# Editing a nanobody against a DUF4262 protein

The target is a DUF4262 domain-containing protein from Sphingomonadaceae: MSDRPLNDYETRILANVRDHGCHVVSVFDSEDDAKSFVYSVGFWESVGQPEVIILGLPAQMGAFAVNETYRQCKAGLQLADGQLIEGLLDGYDVTCMARAVDRQHLIPDYLNSALWYHNFRTGQPLDAVYQLVWTYEGRWPWDEAAPVELLEDQPLLYSGKFH

The starting nanobody, numbered sequentially rather than by an antibody scheme, is: EVQLVESGGGLVQPGGSLTLSCAASGFTIGLVDPAWYRQAPGKKRELVAGILSSTLTLYMDSVKGRFTISRDNAKNSVYLQMNSLRAEDTAVYYCAALDASGRGLENGALYWGQGTLVTVSS

Computed backbone of the complex, before any changes:
Amino acid sequence: MSDRPLNDYETRILANVRDHGCHVVSVFDSEDDAKSFVYSVGFWESVGQPEVIILGLPAQMGAFAVNETYRQCKAGLQLADGQLIEGLLDGYDVTCMARAVDRQHLIPDYLNSALWYHNFRTGQPLDAVYQLVWTYEGRWPWDEAAPVELLEDQPLLYSGKFH
Amino acid sequence: EVQLVESGGGLVQPGGSLTLSCAASGFTIGLVDPAWYRQAPGKKRELVAGILSSTLTLYMDSVKGRFTISRDNAKNSVYLQMNSLRAEDTAVYYCAALDASGRGLENGALYWGQGTLVTVSS
């Protein structure tokens, strides 16, 4: 339960979820080796779906994919682990798959604003997020023919087994 | 002050080539996710080519095989080599990049150049 006034950033998140159905966060701090990524805030509240995170794409493209995921969820898409999602990035040869993020990766380094928002609105920890894994030239990061850089650009935040 | 300055646009005949350049200054760590976008009259701005956070590059389908994005980190510059140009490539081209010091920023944190006009016409 919050016992302090919201700052301007937190107030903007609430307004964006109220007015647009979600807030989109782009993270670019890579002073060490962090990857660029984009994630949603407010999918649970607005469309009853887990939040999504996408790594390794240019920020505008990641934001398009997240916003398009929102639109498809609003039109009836139900996110499930292993689900192929078409049409997130039309005009670019990219297909996405939703993969459930392991709880060990539901941490502020990846999802700070979503963690805050979920707890602020529900009093409960955020426990459902999907990573949108994307193809490069028709290849998934785990395909034998995929460039090794594809997996490096998309650190997998789900099961550490085979990807 | 963060600045991106494009150059190299102009009038070219179909089948011709142009090289666009983008010189960056004022960035704290260097360019993050450098990309070229374009906007034709009456159309939305669209990503043409981007350098992903790795060495991989991404292109819109209609320019793949004809355009090549590259960067020169020593000069803090990004280039777009455009070959086999078509009338449909006519647009204002914009360089865009992120400052690595930005975190949790919305679209407003993305820096854009002023644009350079490319006209492909016979």
């Amino acid at each position: 339960m919050s016992d302090r006034p919201l700052n301007d950033y937190e107030t903007r998140i609430l307004a964006n979820v109220r007015d647009h159905g979600c807030h989109v966060v782009s993270v670019f701090d890579s002073e060490d080796d962090a990857k660029s990524f984009v994630y949603s805030v407010g999918f649970w509240e607005s469309v009853g779906q887990p939040e999504v995170i996408i790594l390794g794409l240019p920020a505008q493209m990641g934001a398009f994919a997240v916003n398009e995921t929102y639109r498809q969820c609003k039109a009836g898409l139900q996110l499930a682990d292993g689900q192929l999602i078409e049409g997130l990035l039309d005009g670019y040869d990219v297909t996405c798959m939703a993969r459930a993020v392991d709880r060990q990766h539901l941490i502020p380094d990846y999802l700070n604003s979503a963690l805050w928002y979920h707890n602020f609105r529900t009093g409960q920890p955020l426990d459902a997020v999907y990573q949108l894994v994307w193809t490069y030239e028709g290849r998934w990061p785990w395909d034998e023919a995929a460039p090794v850089e594809l997996l490096e650009d998309q650190p997998l935040l789900y099961s550490g087994k085979f990807h | 002050e963060v600045q991106l300055v494009e150059s190299g646009g102009g009038l070219v005949q179909p089948g011709g080539s142009l090289t666009l350049s983008c010189a960056a200054s004022g960035f704290t760590i260097g360019l993050v996710d450098p990309a070229w976008y374009r906007q034709a009259p009456g159309k939305k701005r669209e990503l043409v080519a981007g350098i992903l956070s790795s060495t991989l590059t991404l292109y819109m389908d209609s320019v793949k095989g004809r355009f090549t994005i590259s960067r020169d980190n020593a000069k803090n510059s990004v280039y777009l080599q455009m070959n086999s140009l078509r009338a449909e490539d006519t647009a204002v081209y914009y360089c865009a990049a992120l400052d690595a010091s930005g975190r949790g920023l919305e679209n407003g944190a993305l820096y854009w150049g002023q644009g350079t006009l490319v006209t492909v016409s016979s």

The binder's CDR2 loop lies across a hydrophobic patch that includes target P58, M61, Y136 and L150, beside the acidic E149 and D153. CDR1 and CDR3 approach the region around target F28, while the framework meets target Q60 and Y92. All structures and outcomes here are computed predictions, not laboratory measurements.

## L105P+G108A

In CDR3, L105 grazes target S26 and F28, while G108 has no stable contact. Is L105P+G108A bad news for binding?

No, it is predicted to help, and both edits are kept. P105 makes no lasting contact, but A108 rests against target F28. The added methyl may explain the gain, though neither edit is isolated.

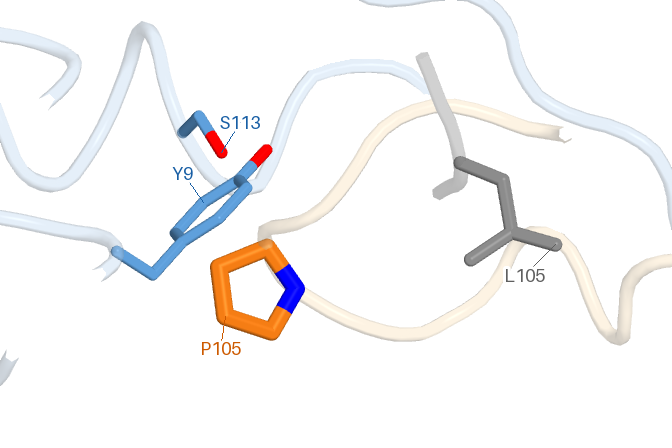
L105P near target Y9 and S113, with the old side chain in gray overlaid on the new pose, the new one in orange and the target in blue. Dashes in these pictures mark polar contacts in a single prediction; the description keeps to bonds found in a majority of the models.

## S53M+P105D

Binder S53 hydrogen-bonds to target D153 and the A34 backbone, while P105 is unengaged. How does S53M+P105D compare with the best design so far?

It probably underperforms and is dropped. M53 meets target K35 and D105 meets target V25, which may not repay the loss of serine's hydrogen bonds.

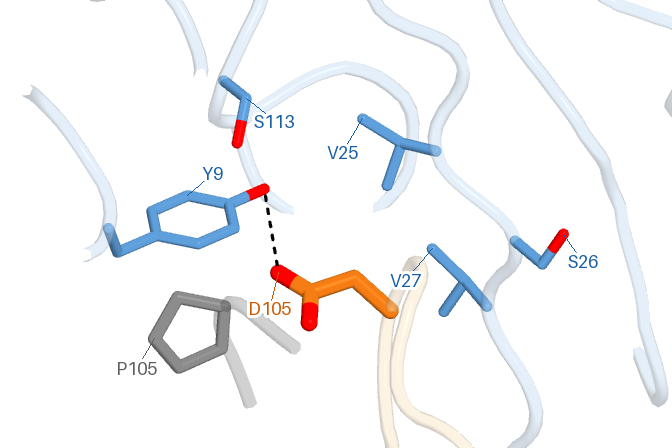
P105D with target Y9, V25, S26, V27 and S113.

## S54G+G104N

Binder S54 touches target E149 and bonds to target D153 through both backbone and side chain; G104 has no regular partner. Should we expect S54G+G104N to improve the binder?

No, expect a large decline, so the pair is discarded. The variant cannot be placed reliably on the target. Losing the serine hydroxyl is one possible cause.

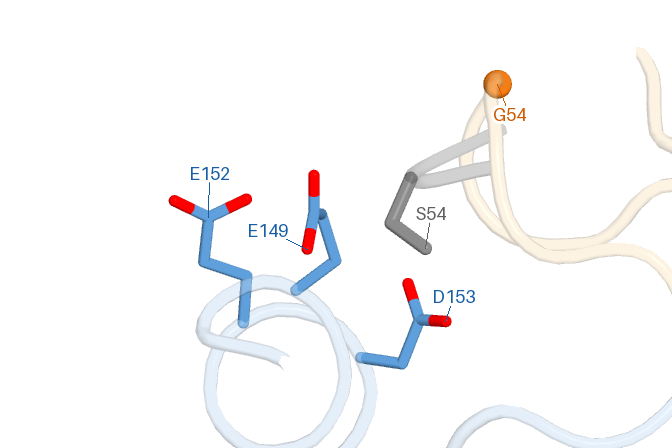
S54G overlaid on the earlier pose, beside target E149, E152 and D153.

## V32A+T55G

V32 in CDR1 lies against target F28, while T55 in CDR2 makes no consistent contact. Is V32A+T55G worth pursuing?

Yes, it is predicted to bind better, and both edits carry forward. A32 still meets F28, and G55 stays free. Binder K64 gains a salt bridge to target E137, while S53 loses its bond to target D153. Smaller side chains may let the loops settle differently.

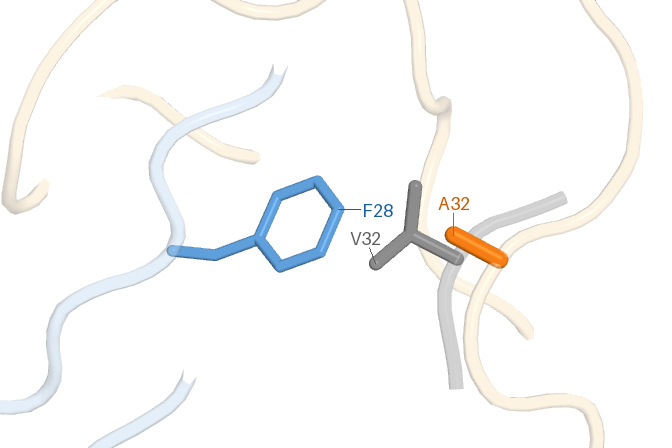
V32A beside target F28.

## L56V+T57W

Binder L56 nestles among target Y136, P147, E149 and L150, and the backbone of binder T57 bonds to Y136. Does L56V+T57W harm binding?

Yes, predicted binding is far worse, and the pair is dropped. No dependable pose emerges. Valine may underfill the pocket, or tryptophan may crowd the loop.

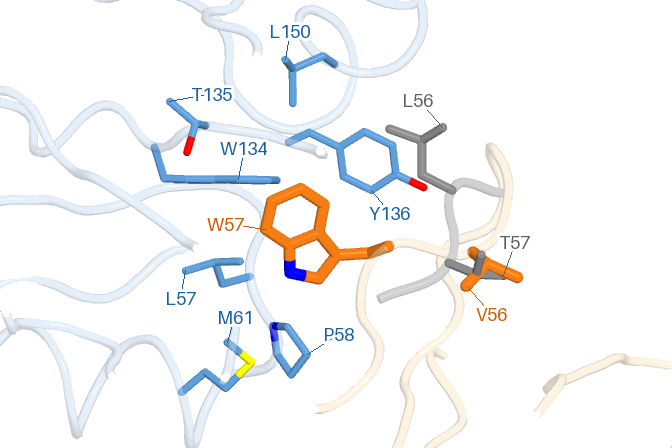
L56V+T57W overlaid on the earlier pose, near target W134, Y136 and L150.

## L58Y+A108L

Binder L58 sits against target P58 and M61, and A108 brushes target F28. How does L58Y+A108L measure up?

It probably falls far below the best design so far and is set aside. With no credible pose, crowding by either larger side chain is only a guess.

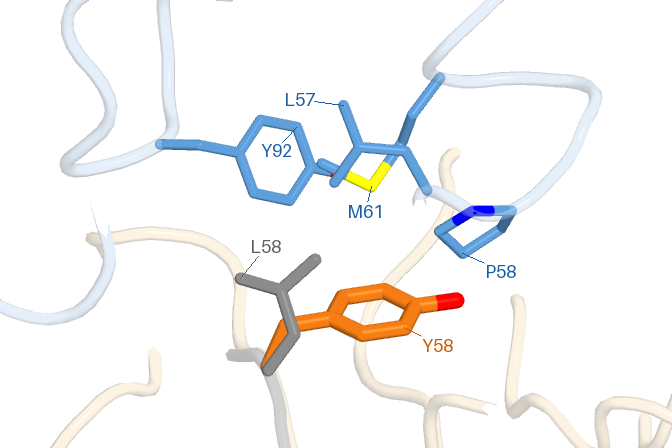
L58Y with target L57, P58, M61 and Y92.

## A32W+L110Y

Binder A32 contacts target F28, and L110 in CDR3 contacts target Q60. Would A32W+L110Y bring an improvement?

No, expect no meaningful change; neither edit is kept. W32 reaches target A34 as well as F28, while Y110 lets go of Q60. The effects may cancel, or both may be small.

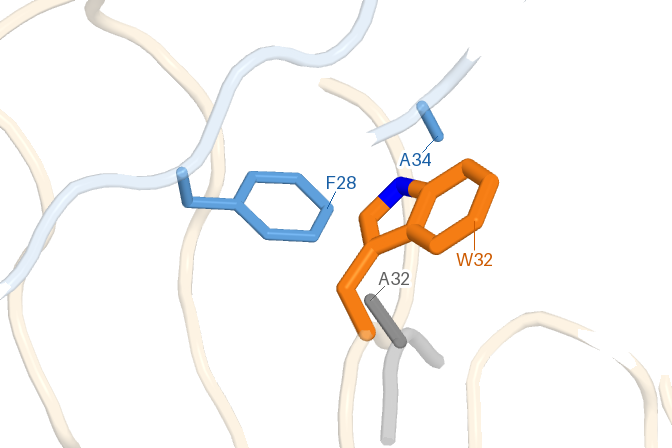
A32W beside target F28 and A34.

## L58V+S101R

Binder L58 covers target P58 and M61, while S101 in CDR3 skims target S30. Is L58V+S101R worth taking further?

No, it is predicted to bind worse. V58 keeps P58 but loses M61, and R101 finds no steady partner. Binder A32 also loses target F28, and the K64 salt bridge disappears. Valine may be too short to span this patch.

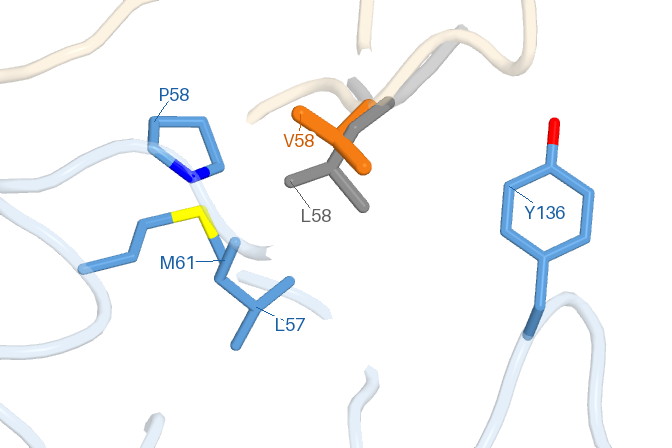
L58V with target L57, P58, M61 and Y136.

## L56R+Y59L

Binder L56 occupies the pocket by target Y136 and L150, and Y59 lightly touches target Y92. Is L56R+Y59L bad news?

Yes, the prediction is far worse, and the pair is rejected. There is no trustworthy pose to inspect. Despite nearby acids, the pocket may need leucine's nonpolar shape, though Y59L could also contribute.

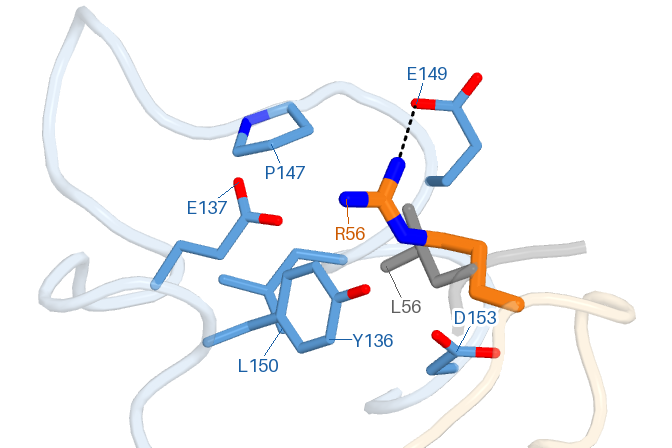
L56R among target Y136, P147, E149 and L150.

## S54N+R103T

Binder S54 bonds to target D153, while R103 in CDR3 currently holds no stable contact. How does S54N+R103T fare against the best design so far?

It probably does far worse and is dropped. No reliable pose forms. Asparagine can hydrogen-bond, but its longer reach may not reproduce serine's geometry.

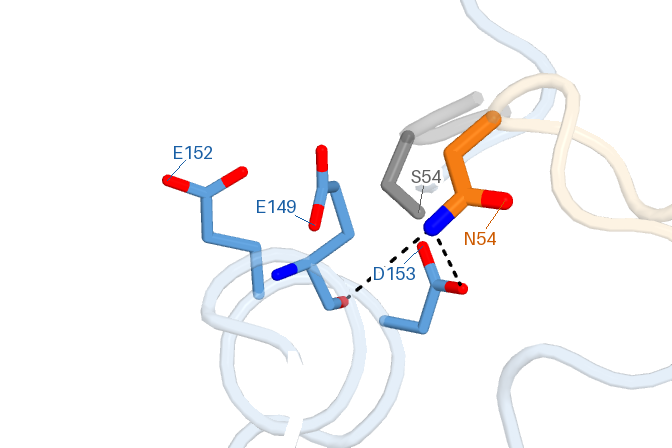
S54N beside target E149, E152 and D153.

## D33M+S54G

Binder D33 in CDR1 just reaches target S36, while S54 engages target E149 and D153. Should D33M+S54G improve matters?

No, expect a steep decline; neither edit stays. M33 lies against target F28 and P58, but G54 retains only the backbone bond to D153. Binder A32 loses F28, and K64 switches its salt bridge from target E137 to D93. The missing hydroxyl is again a suspect.

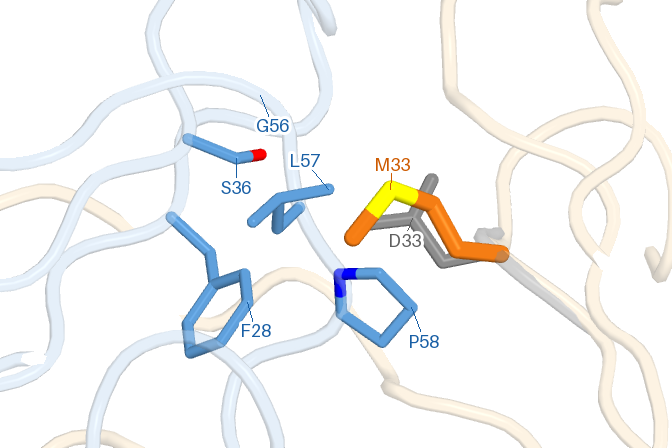
D33M with target F28, S36 and P58.

## S53K+L110N

Binder S53 now only grazes target D33 and D153, and L110 leans on target Q60. Does S53K+L110N merit pursuing?

No, modelled binding is far worse. K53 presses against target D33 and A34, N110 hydrogen-bonds to Q60, and binder E106 reaches target R12, while A32 loses target F28. These contacts do not readily explain so large a drop.

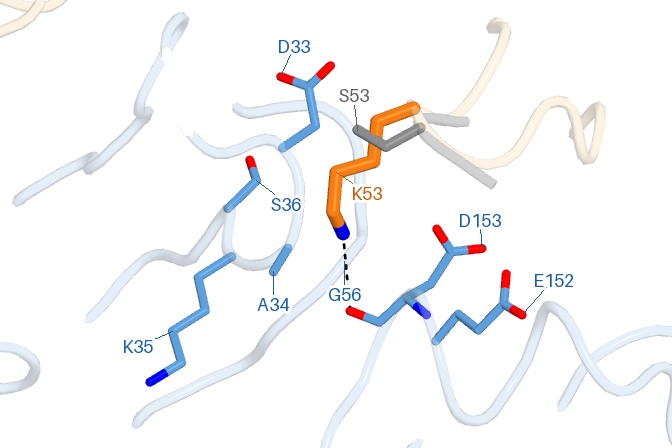
S53K near target D33, A34 and D153.

## S54K

Binder S54 sits by target E149 and offers its hydroxyl to target D153. Is S54K, a positive charge beside these acids, bad for binding?

Yes, it is predicted to bind worse, so serine stays. K54 contacts target E149, E152 and D153 and keeps the backbone bond, but forms no salt bridge. Although binder S53 regains its bond to D153, the lost hydroxyl bond seems to matter more than complementary charge.

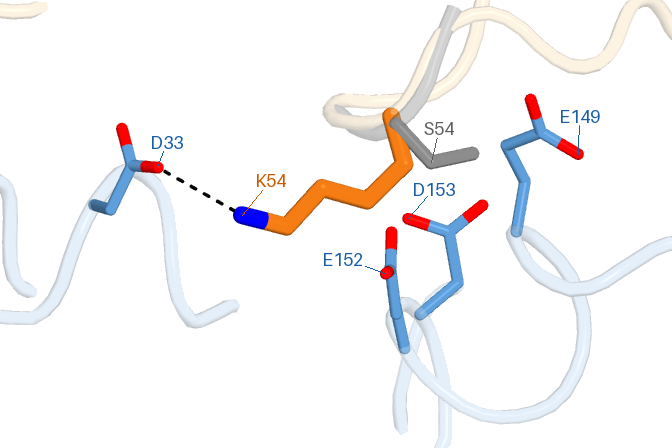
S54K with target D33, E149, E152 and D153.

## P105L

Binder P105 makes glancing contact with target V27. How does P105L, which restores the starting residue, compare?

It probably outperforms the best design so far and is adopted. L105 brushes target S26, V27 and F28, while binder E106 leaves target Y9 to hydrogen-bond with Y39 and S113. Removing proline's constraint may help CDR3 settle, which hints that the earlier L105P+G108A gain owes more to alanine.

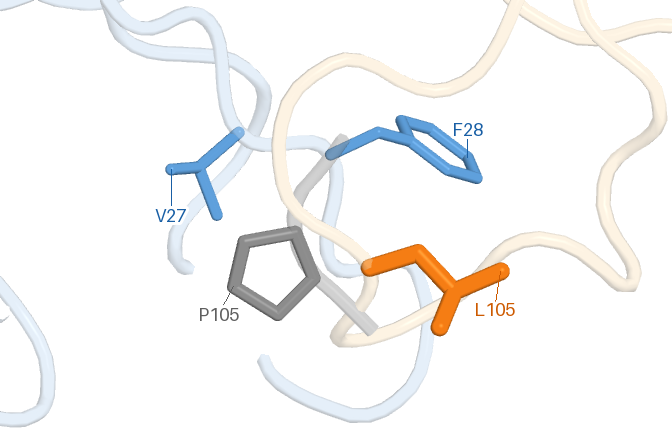
P105L beside target V27 and F28.

## A108Q

Binder A108 now skims target S26. If we introduce A108Q, should the binder improve?

Yes, improvement is expected, and the edit is kept. Q108 only grazes target F28, but binder R103 regains a salt bridge to target D29 as E106 loses its bonds to target Y39 and S113. The benefit may be indirect, through the loop's position.

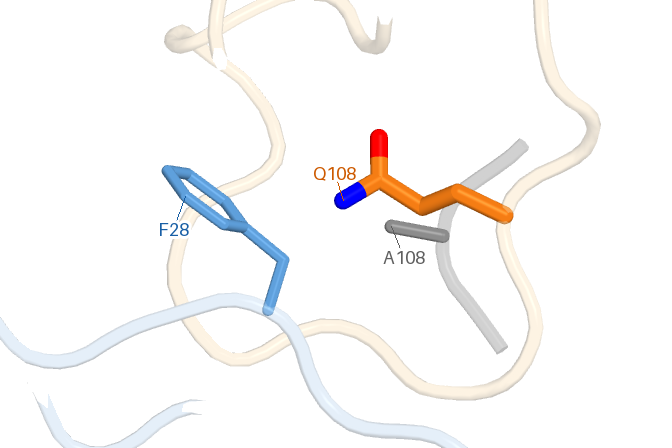
A108Q beside target F28.

## L58T

Binder L58 spans target P58, M61 and Y136. Is L58T worth pursuing?

No, it is predicted to bind far worse. T58 scarcely reaches target Y92 and Y136, the pose shifts, and binder N107 loses a bond to target S26. This lone edit suggests that leucine's hydrophobic fit helps seat the whole binder.

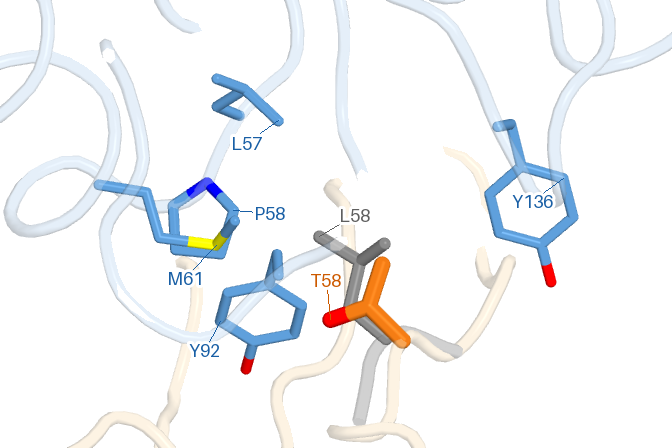
L58T with target P58, M61, Y92 and Y136.

## R103A

Binder R103 lies along target D29 and E31, forming a salt bridge with D29. Is R103A bad news?

No, it is predicted to be neither good nor bad, and arginine stays. A103 meets target F28, and binder S53 bonds to target D153. Either these contacts compensate or the salt bridge contributes little.

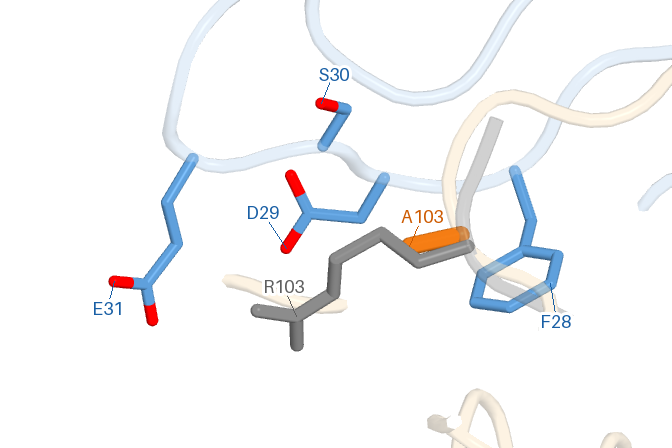
R103A near target F28, D29, S30 and E31.

## D33N+G104H

Binder D33 rests on target F28, and G104 shares a backbone-to-backbone hydrogen bond with that residue. How does D33N+G104H compare with the best design so far?

It probably underperforms and is not kept. N33 only brushes target F28 and S36, while H104 contacts target V27 and D109 but loses the backbone bond. Glycine may allow a close approach that larger residues hinder, though its role is not isolated.

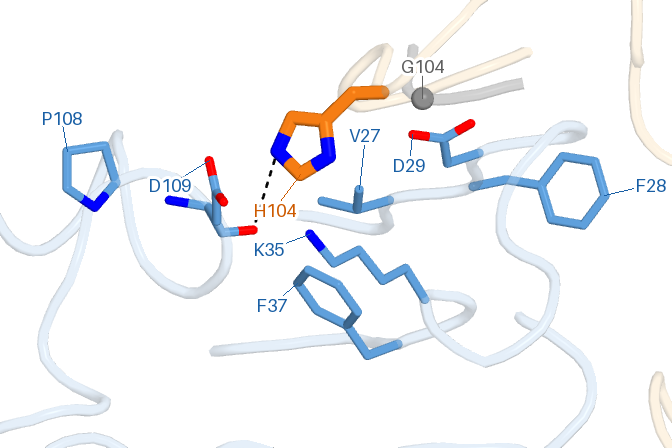
G104H with target V27, F28 and D109.

## What this target wants

The best design overall carries V32A+T55G+A108Q. It is predicted to bind far better than the start, with a confidently modelled interface.

Its sequence is: EVQLVESGGGLVQPGGSLTLSCAASGFTIGLADPAWYRQAPGKKRELVAGILSSGLTLYMDSVKGRFTISRDNAKNSVYLQMNSLRAEDTAVYYCAALDASGRGLENQALYWGQGTLVTVSS

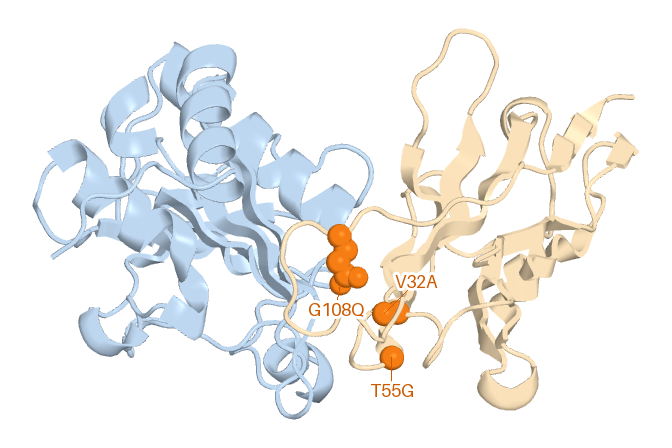
The final complex, with the target pale blue, the binder pale orange and side chains that differ from the start as orange spheres.

The predictions favor a closely fitted CDR2: serine at 54 to bond with target D153, leucine at 56 between target Y136 and L150, and leucine at 58 across target P58 and M61. Single edits support positions 54 and 58, whereas the case for 56 rests on paired edits. Framework contacts with target Q60 and Y92 persist but are untested.

Around target F28, the predictions favor a CDR3 that pairs with the target backbone through binder G104 and N107, with leucine over proline at 105 and glutamine over alanine at 108. Binder positions 32 and 103 appear more tolerant.

They argue against shortening either CDR2 leucine or making it polar, replacing S54, and, less certainly, adding bulk at 53 or 104. Shape and hydrogen-bond geometry appear to count for more here than positive charge placed near the target's acids.